# Mutating a nanobody against a Nothobranchius SUEL-type lectin domain

A loop histidine marked the site, with an aspartate next to it and a patch of tyrosines and phenylalanines on the nearby strands. It belonged to the target, a SUEL-type lectin domain-containing protein from Nothobranchius, and the binder was a 121-residue nanobody. All structures and outcomes here were computed, so experiments might show something different.

Target sequence: MASGLLFLLLLGIGGNMFSEAVSPIDHLIVCEDSMAELKCPQDQGIHVYYAVYGRHDTTTCSFGRPPSQLQNVTCFSFTKLITKNCNGKYNCRITASNSEFGDPCVGTYKYLDVAYSCMYPL

Starting nanobody: QLQLVETGGGLVKPGGSLRLSCVVSGFAILLHWLAWVRQAPGKELEWVSSIFGMMDLIYYEDSVKGRFTISTDNAKNTLYLQMSSLKPEDTAVYYCARSRWRGRRLRYEHWGQGTQVTVSS

Folding the sequences together gives this model.
């Protein structure tokens, strides 16, 4: 019995069982030195729950990177820059870079992780 | 390398309690959805509980609400399931999994090897 195939079959059943449990979190992941774009319909505003710059797993933004750049999964810092610059707007662009966010640890390939949603104005 | 390791299963009488542990390496559990999933003999896999520690989001399958408590210890990078008032129907192999939501569906990305829980007289 292949564990990977069994887990894939669970996704279908588990998804139906979890239909009432709506996650408020969709993540925008942007690899180091790429541009992040937060976008909402023009009648809604961006609401940022949190933003993290660094690395908190080994597999995100990992293509073509040597393992030494991926192993430090405690390399991250929370930032309020996305909230400050983007909340209430219907679009917002920020470069995922050390110059924008500071470098939480030298030698690790980083990414920006933003949890946000679109909301109607209050 | 991503690894999830479950422990704490065993044989327990109805009405008893167990605490399952899932030690995680390769990712920071605070910033990821985690789930407990179980498979009873001859049955399909069943979602039990999910947690996203960063925002204190916790969900339970209806049959375990009030009896099971999911929690994390970020310093130990460990996920827990405290099970109480155990019933024969809770007999299963219990797995911890890293997951994420895709729309309204929970998608499982990585799994542990499981730990057996047996509830019987």
């Amino acid at each position: 019995m292949a564990s990977g195939l069994l887990f894939l079959l669970l996704l279908g059943i588990g998804g139906n069982m979890f239909s009432e449990a709506v996650s408020p979190i969709d993540h925008l992941i942007v690899c180091e030195d790429s541009m992040a774009e937060l976008k909402c319909p023009q009648d809604q505003g961006i609401h940022v729950y949190y933003a993290v710059y660094g690395r908190h797993d080994t597999t995100t933004c990992s293509f073509g990177r040597p393992p030494s750049q991926l192993q430090n999964v405690t390399c991250f810092s929370f930032t309020k820059l996305i909230t400050k610059n983007c909340n209430g707007k219907y679009n917002c662009r920020i470069t995922a870079s050390n110059s924008e966010f500071g470098d939480p640890c030298v030698g690790t390939y980083k990414y920006l992780d933003v949890a946000y949603s679109c909301m109607y104005p209050l | 390398q991503l690894q999830l390791v479950e422990t704490g299963g065993g044989l327990v009488k109805p009405g008893g309690s167990l605490r399952l542990s899932c030690v995680v390496s390769g990712f920071a559990i605070l910033l990821h959805w985690l789930a407990w999933v179980r498979q009873a003999p001859g049955k399909e896999l069943e979602w039990v509980s999910s947690i996203f520690g960063m925002m204190d989001l916790i969900y339970y399958e209806d049959s375990v609400k009030g009896r099971f408590t999911i929690s994390t210890d970020n310093a130990k990078n460990t996920l827990y399931l405290q099970m109480s008032s155990l019933k024969p129907e809770d007999t299963a192999v219990y797995y911890c999994a890293r997951s994420r939501w895709r729309g309204r569906r929970l998608r499982y990305e990585h799994w542990g090897q499981g730990t057996q829980v047996t509830v019987s007289s």

Numbering ran sequentially along each chain, without an antibody scheme. In the starting model, the binder's CDR1 lay along target His56, Asp57 and Thr58, while CDR2 covered target Ile25, Tyr49, Tyr50 and Phe78. CDR3 reached target Asp57 and the target's N-terminal stretch. Each trial mutated the parent, the best design up to that point.

## 1. L34T

L34T was predicted to improve binding and was carried forward. Neither leucine nor the smaller, more polar threonine made a persistent target contact from this CDR1 position. The pose shifted, so the effect may have been indirect, but the contacts did not explain it.

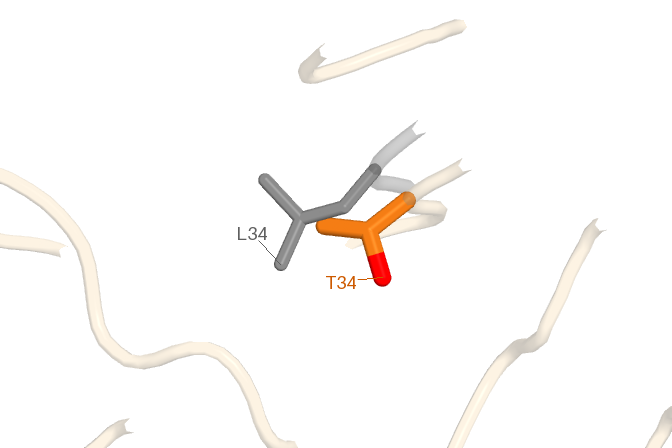
L34T is shown with no target residue near enough to draw; close-ups use gray for the old side chain, orange for the new and blue for target residues. In every panel, a dashed line is a polar contact in that particular model; the description keeps to bonds found in a majority of the models.

## 2. H32Y

With H32Y, predicted affinity was much lower than the parent's. In CDR1, His32 had hydrogen-bonded to the backbone and side chain of target His56. Tyrosine still lay against target His56 and Asp57 but bonded to the aspartate instead. Binder Arg98 also lost its salt bridge to target Asp57 and its hydrogen bond to target Thr59, suggesting that the longer ring disturbed the surrounding polar network.

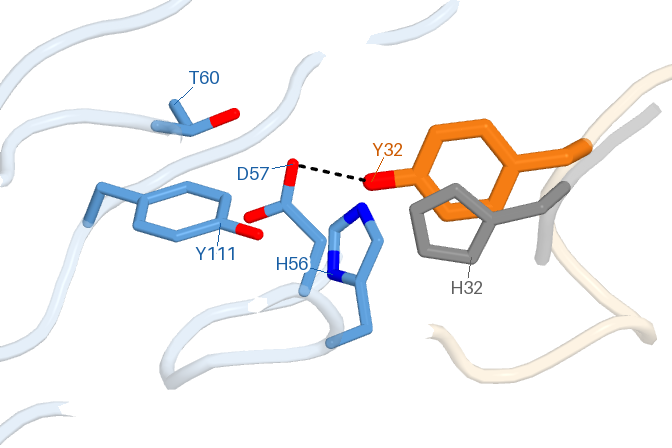
H32Y is shown with target His56, Asp57, Thr60 and Tyr111.

## 3. F27Y/F52R/R104L/R107S

The modelled interface deteriorated with F27Y/F52R/R104L/R107S. In CDR1, Tyr27 stayed against target Asp57. In CDR2, Arg52 replaced ring packing against target Tyr50 with hydrogen bonds to target His27 and Tyr50, while the CDR3 mutations removed faint contacts with target Val22 and Gly15. A charge beside the aromatic patch may have been costly, but no mutation was isolated.

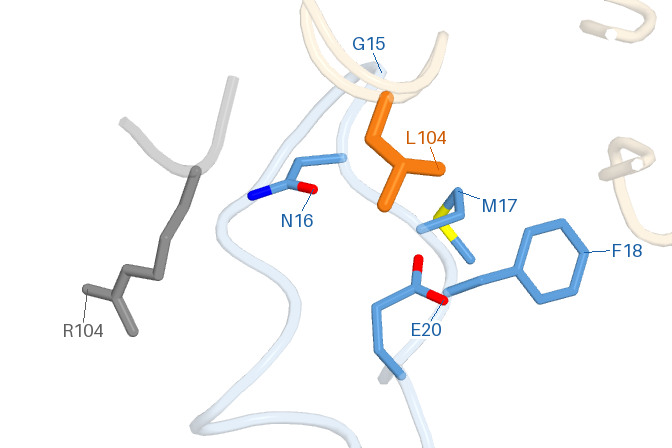
R104L is shown near target Gly15, Asn16, Met17, Phe18 and Glu20, with the old binder laid onto the new pose.

## 4. W101Y/R107E/Y108R/H110A

W101Y/R107E/Y108R/H110A was predicted to be tolerated, without a gain, and the parent stayed. Binder Trp101 had rested on target Ala21, Val22 and Ser23, and the other mutated CDR3 residues had only grazed the target. These contacts disappeared, as did the hydrogen bond from binder Arg98 to target Thr59, which suggested that they contributed little.

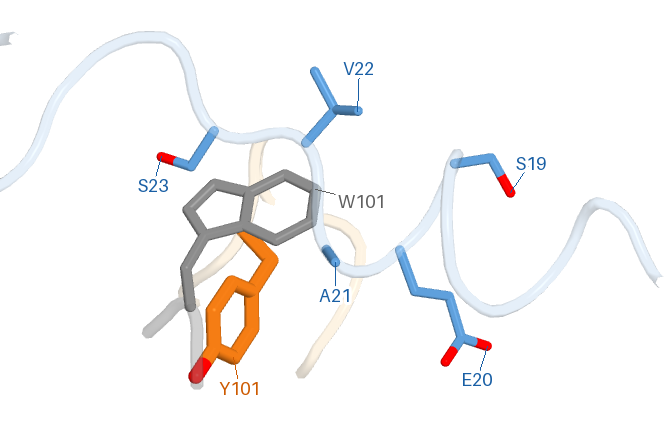
W101Y is shown beside the target stretch from Ser19 to Ser23.

## 5. G26P/L31A/R104D/Y108W

Predicted binding was greatly reduced by G26P/L31A/R104D/Y108W, and the variant could not be placed reliably. In the parent's CDR1, Gly26 had made a backbone hydrogen bond with target Thr58, and Leu31 had nestled among target Tyr50, Val52, His56, Phe76 and Phe78. Proline restricts the backbone and alanine fills less space, making these likelier causes than the peripheral CDR3 mutations, though none was tested alone.

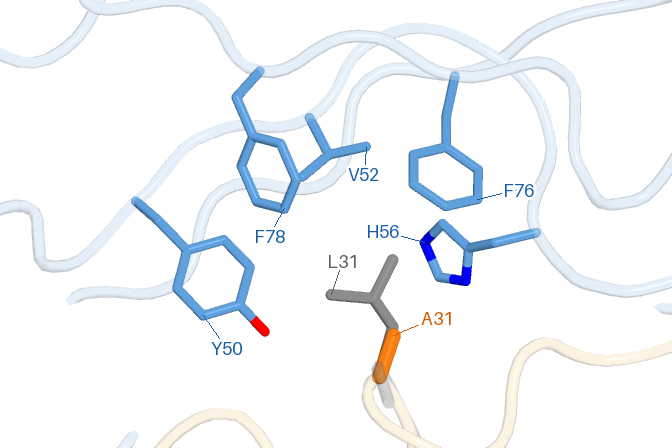
L31A is shown with target Tyr50, Val52, His56, Phe76 and Phe78, the variant laid onto the parent's pose.

## 6. M54F/Y59F

M54F/Y59F was predicted to impair binding. In CDR2, Phe54 kept methionine's contacts with target Tyr50 and Phe78, but neighboring binder Met55 lost its own with Tyr50. Binder position 59 also came away from target Ala21. The rigid ring at position 54 may have crowded its neighbor, although the two effects could not be separated.

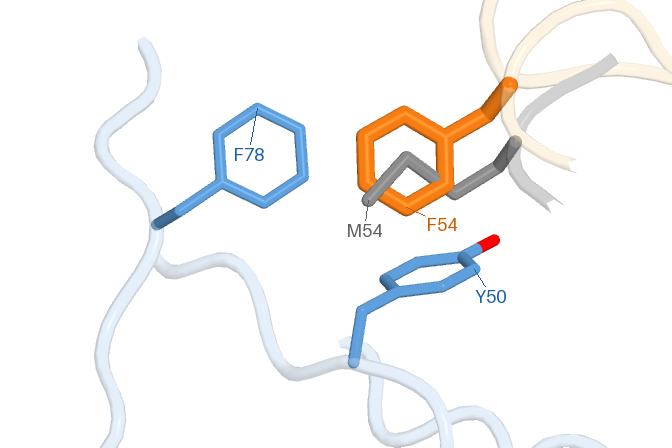
M54F is shown with target Tyr50 and Phe78.

## 7. R104G

R104G left predicted binding essentially unchanged and was not retained. The CDR3 arginine had only brushed target Val22, and glycine just reached target Ser19. The long, charged side chain appeared dispensable.

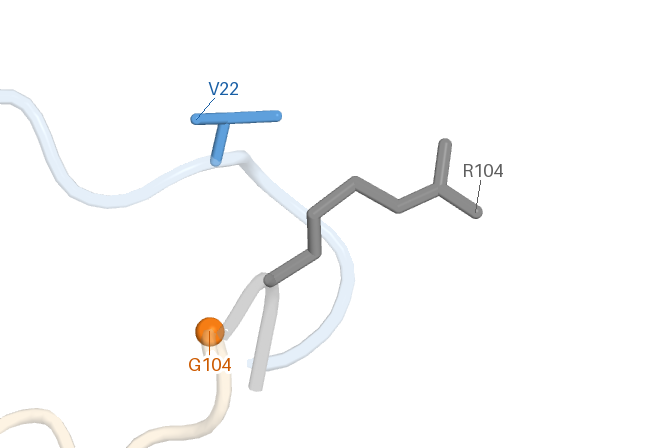
R104G is shown with target Val22.

## 8. M55I

Predicted affinity was lower with M55I. Both side chains sat against target Ile25, Tyr49 and Tyr50 from CDR2, so the contact partners did not explain the loss. Flexible, unbranched methionine may have fitted this hydrophobic surface more closely than isoleucine, which branches next to the backbone.

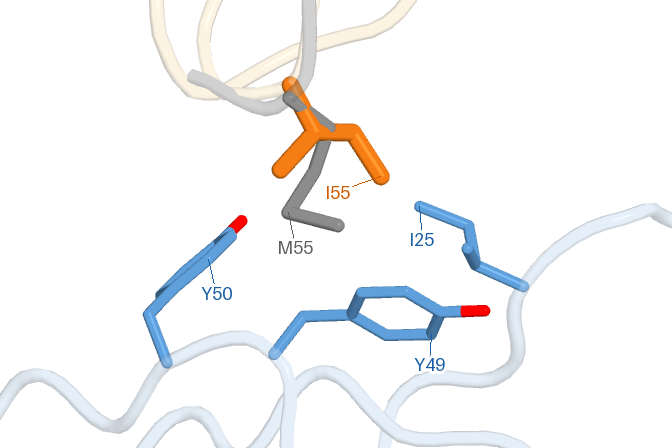
M55I is shown with target Ile25, Tyr49 and Tyr50.

## 9. A28T/G103Y

The modelled interface improved with A28T/G103Y, which became the parent. In CDR1, Thr28 preserved alanine's backbone hydrogen bond with target His56 and its contact with target Phe76. It also added a hydrogen bond to the backbone of target Val73, as a small hydroxyl-bearing side chain can. In CDR3, position 103 lost a marginal contact with target Val22. Threonine was thus the more plausible contributor, though it was not isolated.

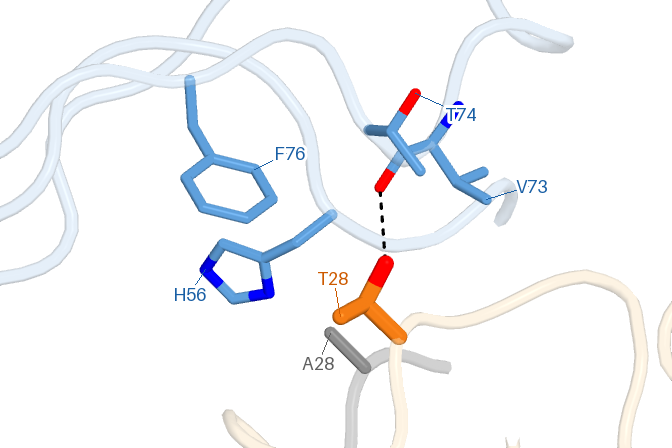
A28T is shown with target His56, Val73, Thr74 and Phe76.

## 10. L31Y/L57Q

L31Y/L57Q was predicted to be severely damaging and gave no dependable binding geometry. Binder Leu31 had fitted among target Tyr50, His56, Phe76 and Phe78, while Leu57 in CDR2 had leaned on target Ile25. Tyrosine may have been too bulky for the first site, or glutamine too polar for the second.

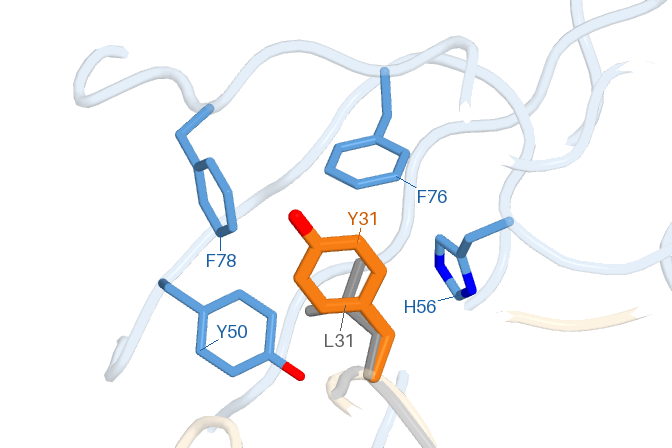
L31Y is shown with target Tyr50, His56, Phe76 and Phe78, the variant laid onto the parent's pose.

## 11. M55F/W101G

With M55F/W101G, predicted affinity was far lower. Binder Phe55 still met target Ile25, Tyr49 and Tyr50, while removing the CDR3 tryptophan ended its contact with target Ala21. That contact had been expendable in trial 4, pointing toward a poor fit of the ring at position 55, although glycine could also have loosened CDR3.

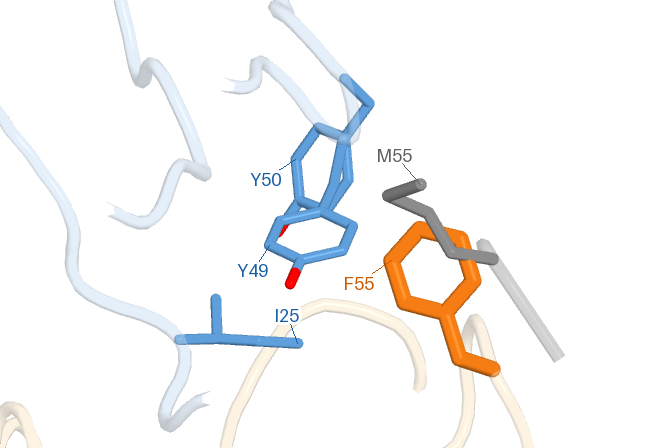
M55F is shown with target Ile25, Tyr49 and Tyr50.

## 12. F27N/R104K

F27N/R104K sharply reduced predicted binding. Binder Asn27 remained against target Asp57, but its neighbors let go: Gly26 lost its backbone bond with target Thr58, and Thr28 its bonds to target His56 and Val73. Binder Lys104 stayed marginal, as arginine had been. A larger, nonpolar residue at position 27 may have helped hold CDR1 in register with the target loop.

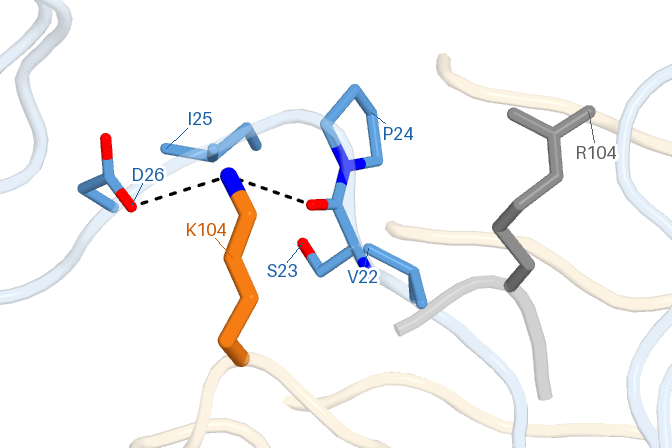
R104K is shown beside target Val22 through Asp26, with the old binder laid onto the new pose.

## 13. F27M/F52L/R104G/E109D

Predicted affinity was higher with F27M/F52L/R104G/E109D, and all four mutations passed into the parent. Binder Met27 kept the contact with target Asp57. Binder Leu52 only skimmed target His27 and Tyr50, whereas phenylalanine had rested on the tyrosine. In CDR3, Gly104 and Asp109 had no lasting target contact, but His110 now settled against target Thr59. The gain may have come from the adjusted pose and could not be assigned to one mutation.

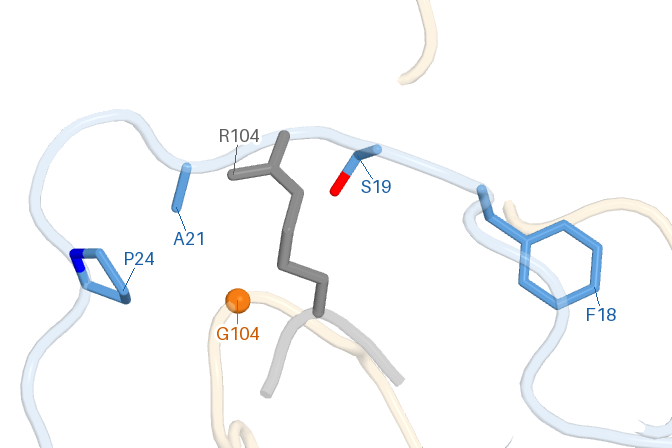
R104G is shown with target Phe18, Ser19, Ala21 and Pro24.

## 14. H32A/R98I/R107E/Y108A

The modelled interface deteriorated badly with H32A/R98I/R107E/Y108A. Binder Ala32 lost the hydrogen bonds to target His56, and Ile98 lost the salt bridge to target Asp57 and the bond to target Thr59. Binder Leu2 and His110 also left that threonine. New hydrogen bonds from binder Arg100 and Trp101, to target Thr59 and Ile25 respectively, did not compensate. Binder positions 107 and 108 had been peripheral, so the lost polar network was the likelier cause.

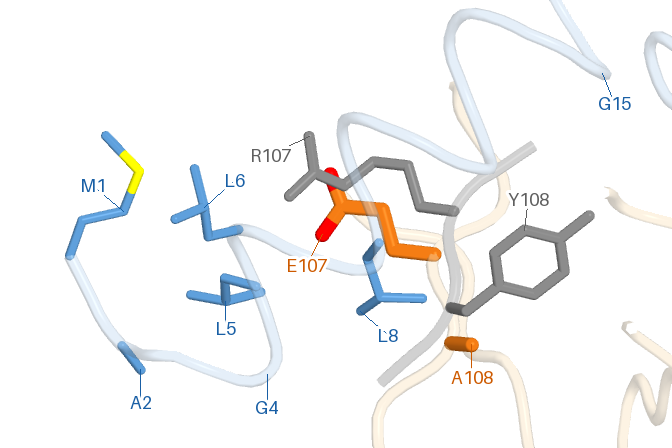
R107E/Y108A is shown with target residues including Met1, Leu5, Leu6, Leu8 and Gly15.

## 15. L57Y/R98K

L57Y/R98K was predicted to be damaging. In CDR3, Lys98 kept the salt bridge to target Asp57 and the hydrogen bond to target Thr59. Binder Tyr57 reached target Pro24 as well as Ile25, and binder Tyr108 gained a contact with target Leu11. These contacts did not account for the decline, which either mutation could have caused.

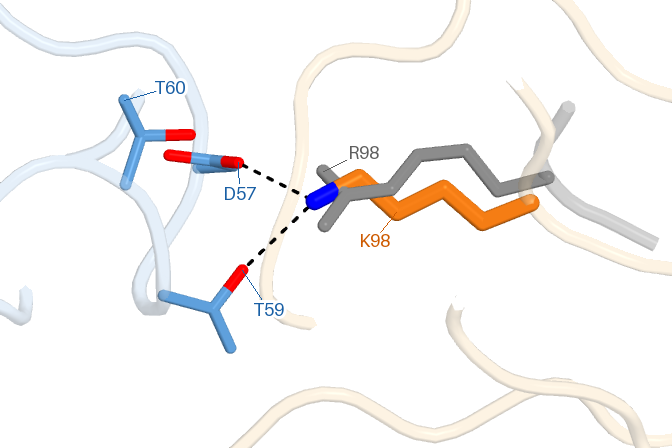
R98K is shown with target Asp57, Thr59 and Thr60.

## 16. H32F/W101G

Predicted binding was reduced with H32F/W101G. Binder Phe32 lay against target His56 and Asp57, but lacking ring nitrogens, it lost histidine's hydrogen bonds. Binder position 101 had only light contacts before and after. Packing alone seemed insufficient at position 32, though the glycine may have shared responsibility.

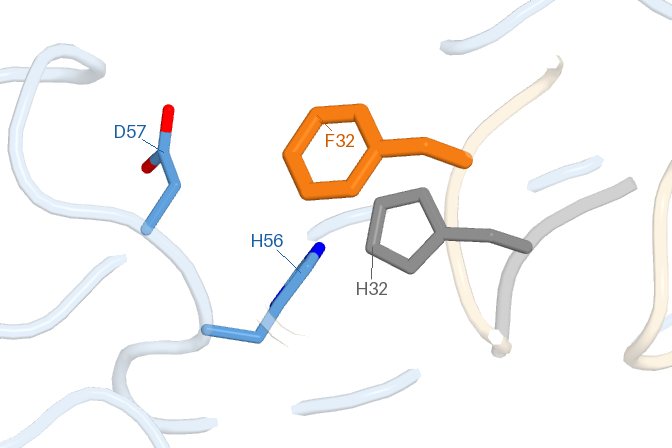
H32F is shown with target His56 and Asp57.

## 17. H32K/G104K

H32K/G104K was predicted to impair binding strongly. Binder Lys32 formed a salt bridge with target Asp57 but gave up the hydrogen bonds to target His56, and binder His110 slipped off target Thr59. Binder Lys104 merely grazed target Ala21 and Val22. As in trial 2, a bond to the aspartate appeared a poor exchange for those to the histidine.

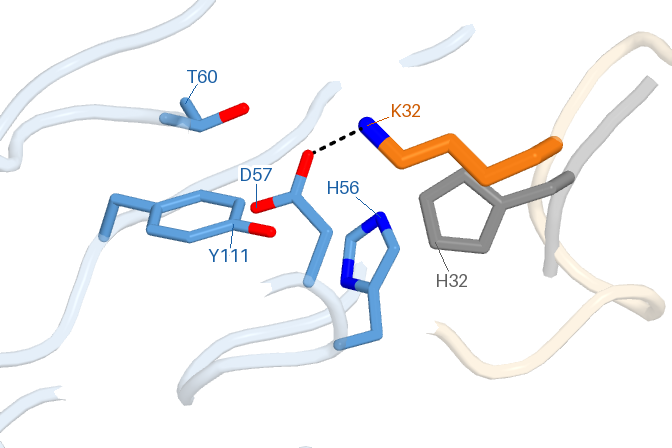
H32K is shown with target His56, Asp57, Thr60 and Tyr111.

## 18. Y103R/R107G

Predicted affinity was about the same with Y103R/R107G, so the parent was kept. In CDR3, position 103 still brushed target Asp26, and position 107 lost a faint contact with target Gly15. Binder Trp101 gained packing against target Ile25 and Asp26 and a hydrogen bond to the Ile25 backbone, without any net predicted benefit.

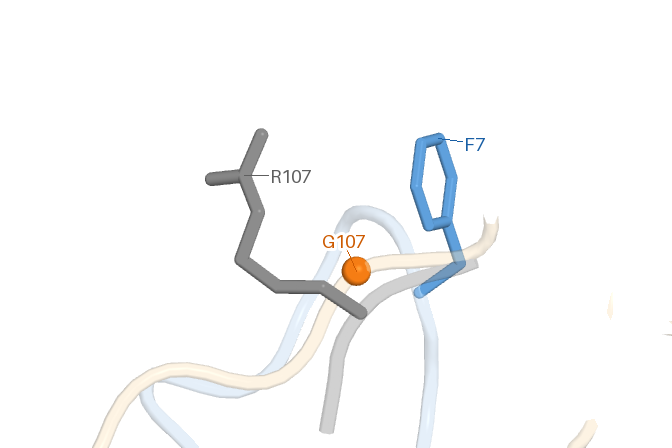
R107G is shown with target Phe7, the old binder laid onto the new pose.

## The final design

The best design came from trial 13 and carried F27M/A28T/L34T/F52L/G103Y/R104G/E109D. Its predicted binding was greatly improved over the start, and its interface was modelled with confidence.

Final nanobody: QLQLVETGGGLVKPGGSLRLSCVVSGMTILLHWTAWVRQAPGKELEWVSSILGMMDLIYYEDSVKGRFTISTDNAKNTLYLQMSSLKPEDTAVYYCARSRWRYGRLRYDHWGQGTQVTVSS

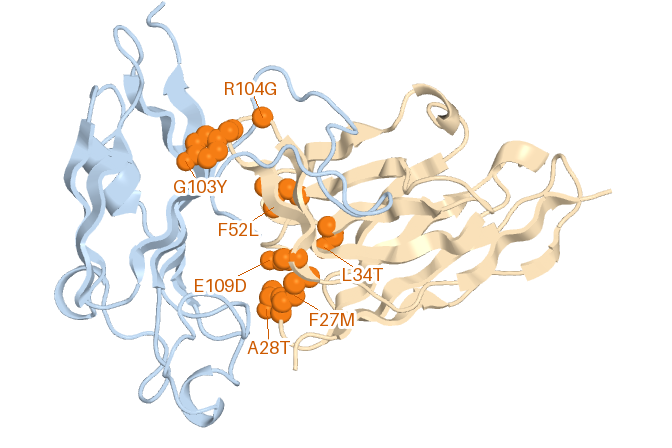
The final complex is shown with the target in pale blue, the binder in pale orange and the side chains that differ from the start as orange spheres.

## What the predictions favored

Above all, the predictions favored a CDR1 closely matched to the target loop from His56 to Thr58. Binder Gly26 and Thr28 supplied backbone hydrogen bonds, and the threonine also reached target Val73. Between them, position 27 did best with nonpolar methionine or phenylalanine. Position 31 suited a medium-sized leucine against target Phe76 and Phe78. Position 32 called for histidine, the only residue tried there that hydrogen-bonded to target His56.

Beside this core, the favored designs kept binder Arg98 against target Asp57 and Thr59. Flexible Met54 and Met55 in CDR2 covered the aromatic patch around target Tyr50, and binder Leu57 rested on target Ile25. Threonine was preferred to leucine at binder position 34, despite having no stable target contact. Much of CDR3 from position 101 onward tolerated change, and extra contacts there were no guarantee of a gain.

The clearest things to avoid were replacing binder His32 and putting isoleucine at position 55. On the weaker evidence of combined mutations, the predictions also disfavored proline at binder position 26, asparagine at 27, much smaller or larger residues at 31, aromatic rings at 54 or 55, and replacements for Leu57 or Arg98.